Mutating a nanobody against a BclA C-terminal domain-containing protein

The target is a BclA C-terminal domain-containing protein from Oscillospiraceae, possibly just one domain of it: MEFDRNALSYGTDISHTAGSSDFTINQPGVYSVQFHGVLSPADSDSFPANIVTSLESDGSIVPGASVPYNFQSAGDSTPQSFSVPLVVSKAPTTLQVVPTGSGYQASAIALDITRLGDIPT

The binder is a nanobody that starts as: QVQLVESGGGLVQPGGSLRLSCVDSRSIANRLILNWYRQAPGKERELVAALYIDYPPEYADSVKGRFTISRDNAKNTVYLQMRDLKPEDTAVYYCNLYGSGRYGDSPWGQGTQVTVSS

Predicted complex (target, then binder):
């Protein structure tokens, strides 16, 4: 899932190039990650058609950051969101929002990543 | 090669029960979506049950309360427990499993025939 702009950026702990699917975490720490978007089926096959939208960290699924939906028709749409804490133990770490299953279109998408602090000892 | 092998179908009387199995040659532990579809003669393939990572399963309205999808990761197997079978449930049943970031990339198996008749 590609995000076409950076609405607000602070510091260097998190970097993203507009239009990229990659969000790079440049410092180990505890992060809050929040996603919102509207998904609809794209050029669809038969219905119902299912999709799961997930947060991936270096290609691995982040537990608790997966949201399923079952599209009933070509005109269907769904708001999707998740909010999860994430321990980032190494840098760089790449985060992505990855849909799995049905072909999709996405609109009104936002990913908010906030560093909460250092990893507790 | 990835191969999905469906089994457990057969001829059963109305009100009867069957348990379908779908065995994958690869680990299913990382699969995000585990599906059972069915296709009756002359009809489109329809989604019957879906099991998502970290979410409750979903069912077609026509099978809610009668069918249960489950998984056994140690055996790389997905199950469909069918109870109170009706003639309308007669179809070839297929499984389909999705890994992360993939769209319709699992090949369909041969399926397993379920026939409900008196």
């Amino acid at each position: 899932m590609e995000f076409d702009r950076n609405a607000l950026s602070y510091g260097t702990d998190i970097s993203h190039t507009a239009g990229s699917s990659d969000f790079t975490i440049n410092q180990p720490g505890v992060y809050s990650v929040q996603f919102h978007g509207v998904l609809s089926p794209a050029d669809s096959d038969s219905f119902p058609a299912n999709i799961v939208t997930s947060l991936e960290s270096d290609g691995s699924i982040v537990p608790g950051a997966s949201v399923p939906y079952n599209f009933q028709s070509a005109g269907d749409s769904t708001p999707q969101s998740f909010s999860v804490p994430l321990v980032v133990s190494k840098a760089p770490t790449t985060l992505q929002v990855v849909p799995t299953g049905s072909g999709y279109q996405a609109s009104a998408i936002a990913l908010d990543i906030t560093r909460l602090g250092d990893i507790p000892t | 090669q990835v191969q999905l092998v469906e089994s457990g179908g057969g001829l059963v009387q109305p009100g009867g029960s069957l348990r379908l199995s779908c065995v994958d040659s690869r680990s299913i532990a990382n699969r995000l979506i585990l599906n059972w579809y069915r296709q009756a003669p002359g009809k489109e393939r329809e989604l019957v049950a879906a099991l998502y990572i970290d979410y409750p399963p979903e069912y077609a309205d026509s099978v809610k309360g009668r069918f249960t999808i489950s998984r056994d990761n140690a055996k790389n197997t997905v199950y469909l427990q069918m109870r109170d079978l009706k003639p309308e449930d007669t179809a070839v049943y297929y499984c389909n499993l999705y890994g992360s970031g993939r769209y319709g990339d699992s090949p369909w198996g041969q399926g397993t025939q379920v026939t409900v008749s008196s």

The site combines strand residues of the target, including N50, V52, E56, S66, P68, N70 and T100, with loop residues such as G59, I61, P63, G64 and G101. Both chains are numbered sequentially, so nanobody positions follow no antibody scheme. Every structure and outcome here comes from prediction, and none has been measured. Each variant is made from the parent sequence, the best design so far, and compared with it.

The first variant pairs I33Q in CDR1 with G101I in CDR3, and it scores below the parent sequence. In the parent, binder I33 rests against target N50, I51 and V52, while the backbone of binder G101 hydrogen-bonds to target T100. The variant has no reliable placement on the target. A polar amide may suit that largely nonpolar spot poorly, or isoleucine may crowd the CDR3 loop, but the two effects cannot be separated.

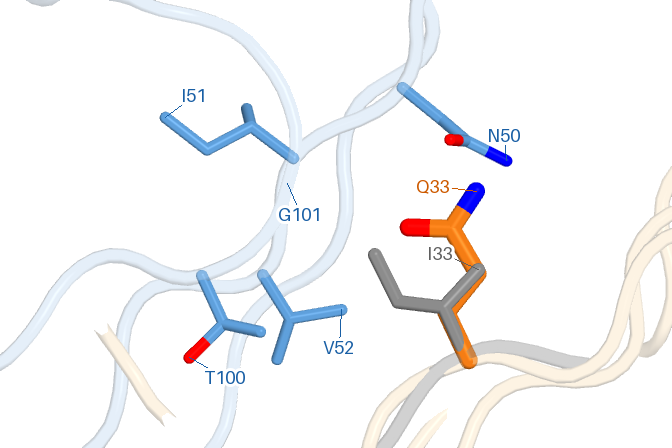
I33Q is overlaid on the parent's pose, with the old side chain gray, the new one orange, and target N50, I51 and V52 among the blue residues. Only one of the repeated predictions is pictured each time, with dashes for its possible hydrogen bonds; only those that persist from model to model count as bonds in the text.

Y98A, in CDR3, scores about level with the parent sequence and is not kept. The tyrosine ring lies against target G101, whereas alanine only grazes target T100 and G101. Elsewhere, binder I53 gains contact with target I61, and binder S100 loses its hydrogen bond to target E56. The ring appears dispensable.

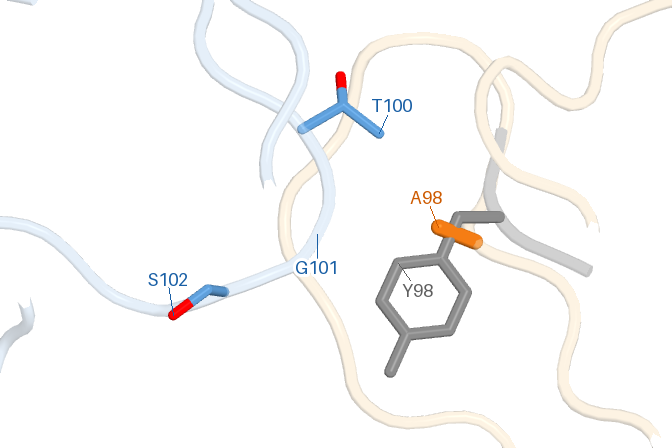
Y98A is shown beside target T100, G101 and S102.

With I33T in CDR1 and Y55M in CDR2, the design scores below its parent. Threonine shrinks the side chain facing target V52 and makes it more polar. Methionine replaces a tyrosine that hydrogen-bonds to the backbone of target S66 and leans on V67 and P68. No dependable complex emerges, and either mutation could be responsible.

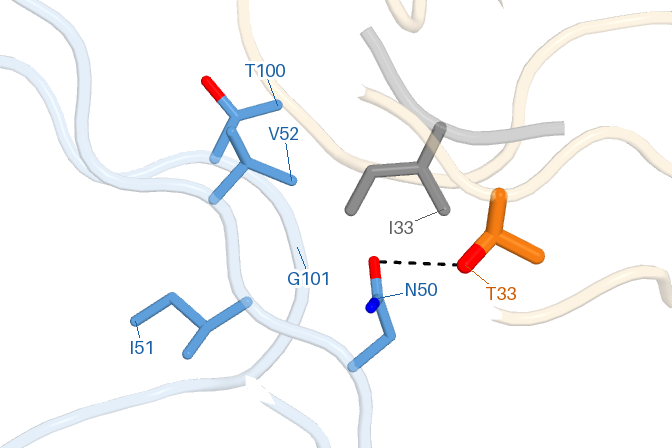
I33T is shown with target N50, I51 and V52.

The CDR2 mutation D54A also scores below the parent sequence. Aspartate only brushes target P63 and G64, yet with alanine the binder cannot be placed with confidence. So light a contact does not readily explain the loss, though a polar group may matter beside this target loop.

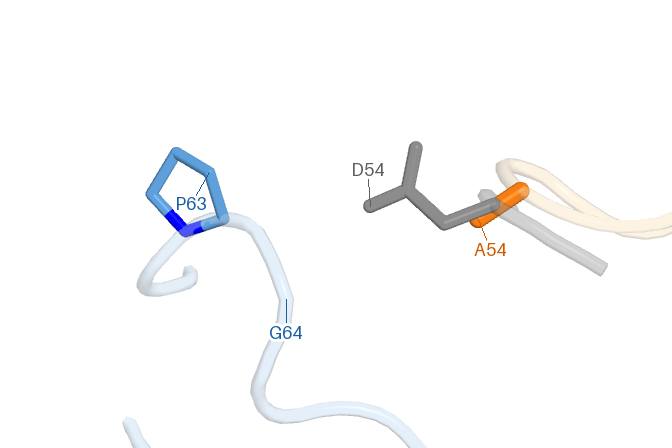
D54A is shown near target P63 and G64.

D54E, at the same position, scores above the parent sequence and is carried forward. Glutamate keeps the negative charge and adds one methylene group. It settles against target P63 and hydrogen-bonds to the backbone of G64. The likely lesson is reach: the same chemical group, on a longer stem, meets a partner that aspartate scarcely approaches.

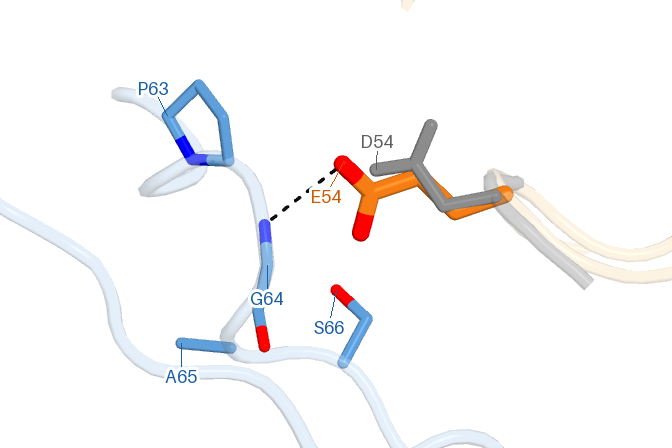
D54E is shown along target P63, G64, A65 and S66.

Combining E58Y in CDR2 with S100L in CDR3 gives a variant that scores below the new parent. Tyrosine lies against target N70, which glutamate hardly meets, and leucine trades serine's hydrogen bond to target E56 for contact with target I61. Binder Y52 also gains a hydrogen bond to target N70, and binder Y103 meets target G103. Losing a polar partner for E56 might offset these gains, but added contacts clearly do not guarantee a better design.

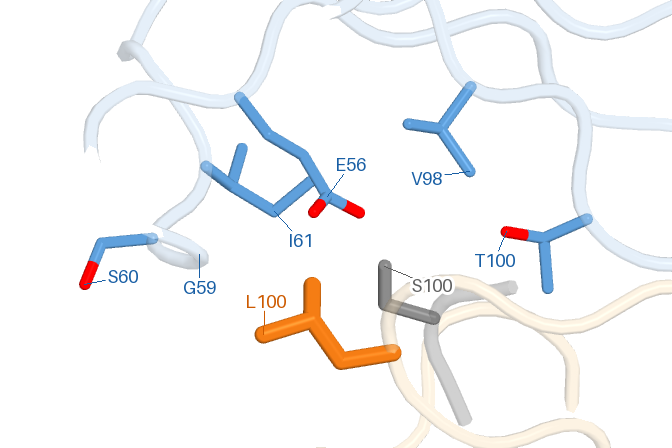
S100L is shown among target E56, G59, S60 and I61.

L32V in CDR1, together with G101T in CDR3, scores far above the parent sequence, and both mutations are kept. Valine retains leucine's contacts with target I61 and T100 and adds V52. Binder position 101 gives up its backbone hydrogen bond to target T100 and now bonds to target E56 through both backbone and side chain, a natural pairing of donors with a carboxylate.

The surrounding interface shifts too. Binder L47 meets target N50, binder I53 meets target I61, and binder E58 hydrogen-bonds to target N70. Binder S100 releases target E56, and binder R102 and G104 lose their backbone bonds to target G101. A closer nonpolar fit and a better hold on E56 are both plausible causes, so neither mutation gets sole credit.

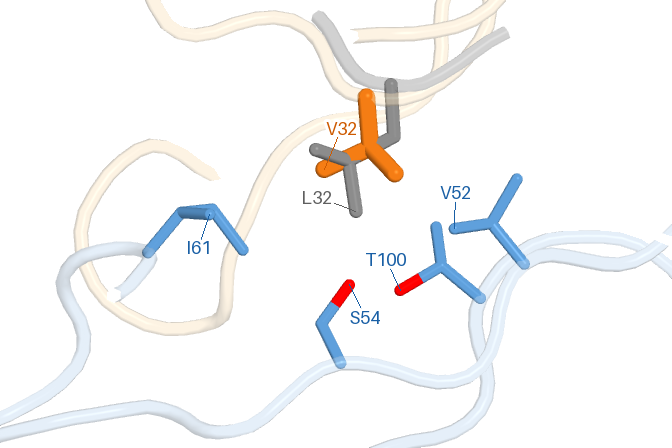
L32V is shown with target V52, S54, I61 and T100.

V32L and E54D restore two starting residues, and the variant scores far below its parent. Leucine loses target V52, while aspartate loses target P63 and merely skims G64. Binder I53 also parts from target I61, and binder E58 no longer bonds to target N70. Since binder T101 is still present, it evidently cannot sustain the parent's standing alone.

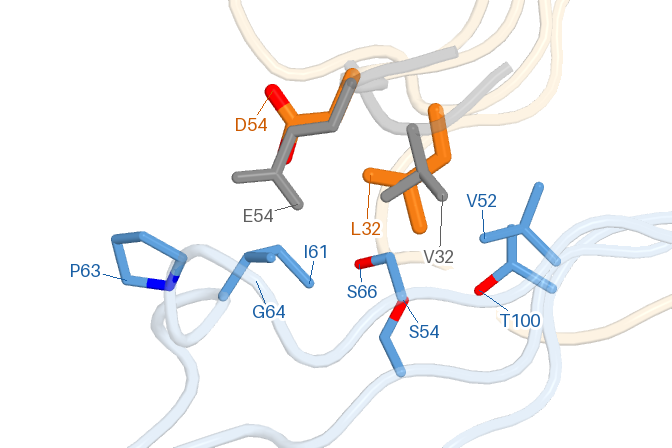
V32L and E54D are shown with target V52, I61, P63, G64 and T100.

Y55H scores much the same as the parent sequence, so tyrosine stays. Histidine preserves the hydrogen bond to the backbone of target S66 and the contact with P68, but no longer lies against S66 and V67. The bond from binder E58 to target N70 also goes. A smaller polar ring seems able to do the essential work here.

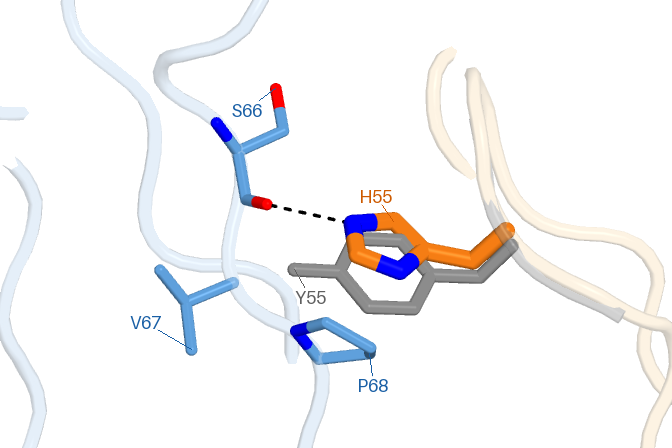
Y55H is shown beside target S66, V67 and P68.

Two CDR3 mutations, Y98R and S100P, together score above the parent sequence and become part of it. Arginine only grazes target T100 and G101, where tyrosine sits snugly. Proline keeps the contact with target I61 but lacks the hydrogen bond that serine, in this parent, makes to the backbone of target G59. Binder I33 gains contact with target T100. The contacts do not obviously explain the gain; proline may steady the loop, although its effect is not isolated.

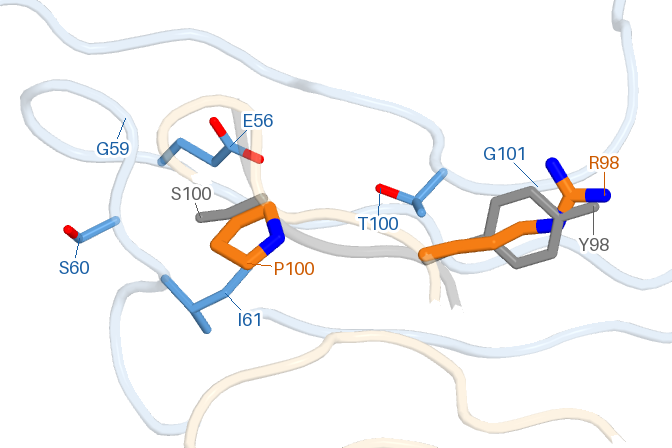
S100P and Y98R are shown with target E56, G59, I61, T100 and G101.

A29E in CDR1, paired with Y55H, scores on a par with the parent, and neither is adopted. Binder position 29 has no lasting contact with the target as either residue, and both rings at position 55 rest on target P68. The added charge probably lies too far from the interface to matter.

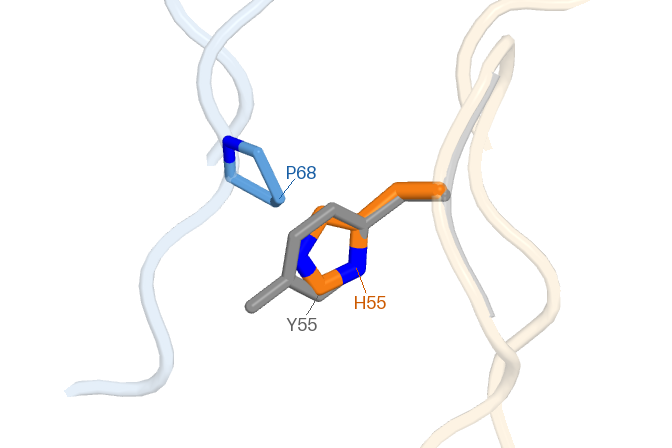
Y55H is shown against target P68.

When Y55H comes with the CDR1 mutation N30G instead, the variant again scores about level, leaving the parent unchanged. Asparagine and glycine alike only brush target I61. Histidine keeps target P68 and adds a hydrogen bond to the backbone of S66, while binder I33 picks up target N50. These additions bring no evident net benefit.

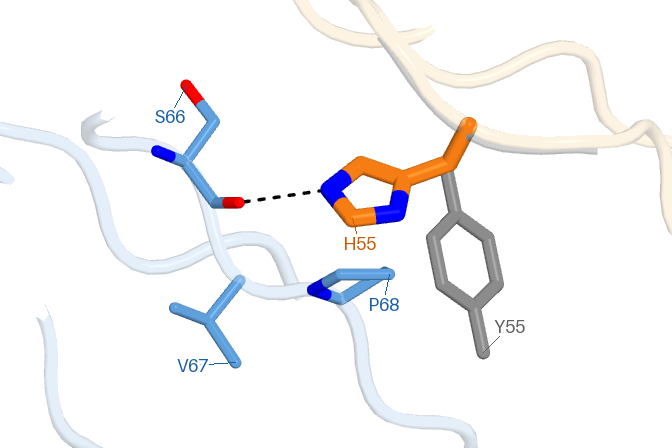
Y55H is shown with target S66, V67 and P68.

The variant carrying Y52R in CDR2 and R102K in CDR3 scores below the parent sequence. Arginine at 52 still touches target V52 and P68 but loses tyrosine's packing and hydrogen bond with N50. Lysine at 102 keeps the contact and backbone bond with target G59, and binder T101 gains a backbone bond there too. The loss at N50 is the likelier cause, though the mutations are not tested apart.

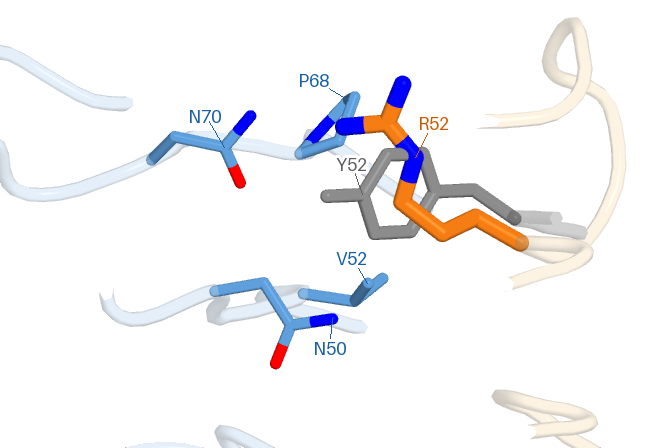
Y52R is shown among target N50, V52, P68 and N70.

N35I, alone in CDR1, scores far below the parent sequence. Binder N35 hydrogen-bonds to target N50, whereas isoleucine, similar in size but without a polar side-chain group, hardly makes contact. This single mutation suggests that target N50 needs a hydrogen-bonding partner at this position.

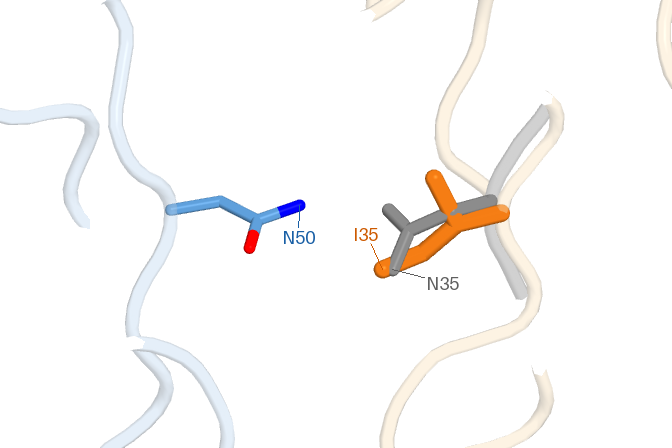
N35I is shown facing target N50.

E54F with R98K scores below the parent. Phenylalanine still lies on target P63, but its ring cannot replace glutamate's hydrogen bond to the backbone of G64. Lysine settles on target G101, binder I33 gains target N50, and binder Y55 gains target S66. The result fits a preference for a long polar side chain at 54, although R98K may contribute.

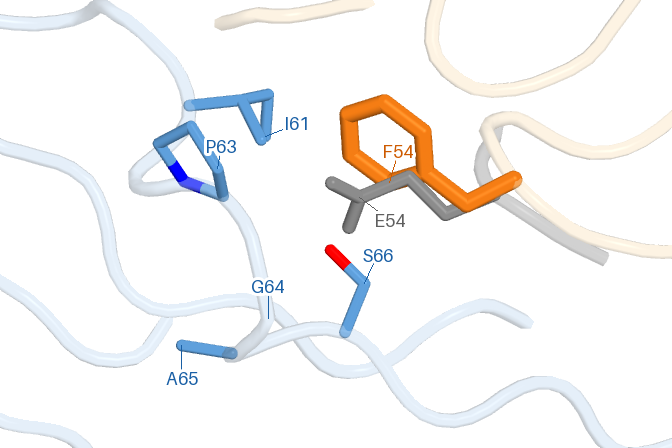
E54F is shown along target I61, P63, G64, A65 and S66.

N30T and I33R, both in CDR1, score far below the parent sequence. In the parent, binder N30 only skims target I61, while binder I33 sits against target V52 and T100. The variant yields no trustworthy arrangement of the two chains. A long, charged arginine in that largely nonpolar spot is the more probable culprit, but N30T cannot be cleared.

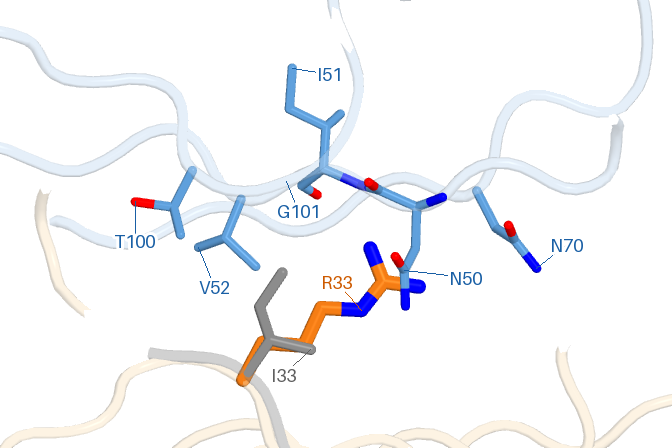
I33R is overlaid on the parent's pose near target N50, I51, V52 and T100.

The best design overall carries L32V, D54E, Y98R, S100P and G101T. It scores far above the starting design and has a confidently predicted interface. Its sequence is: QVQLVESGGGLVQPGGSLRLSCVDSRSIANRVILNWYRQAPGKERELVAALYIEYPPEYADSVKGRFTISRDNAKNTVYLQMRDLKPEDTAVYYCNLRGPTRYGDSPWGQGTQVTVSS

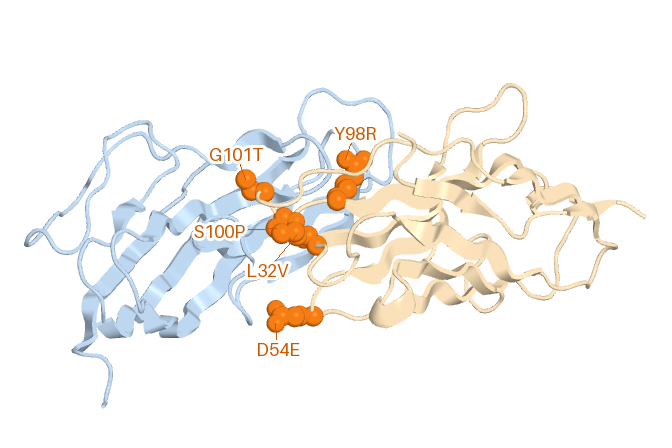
The whole final complex is shown with the target pale blue, the binder pale orange and the side chains that differ from the start as orange spheres.

The predictions favor a binder that covers target V52, I61 and T100 with compact nonpolar side chains, here binder V32, I33, I53 and P100. Around these they favor well-placed polar groups. Binder N35 and Y52 hydrogen-bond to target N50, binder E54 reaches the backbone of target G64, and binder T101 pairs with target E56, while the backbone at binder position 102 bonds to target G59. Either tyrosine or histidine at binder position 55 serves against target P68, and binder positions 29, 30 and 98 appear more forgiving.

The predictions disfavor swapping a hydrogen-bonding side chain for a nonpolar one at binder position 35, and shortening the side chain or removing its polar end at 54. Polar or charged residues at 33 and arginine at 52 also look best avoided, although that evidence comes only from paired mutations. Better predicted binding seems to depend more on matching each side chain's reach and chemistry to its partner than on adding contacts.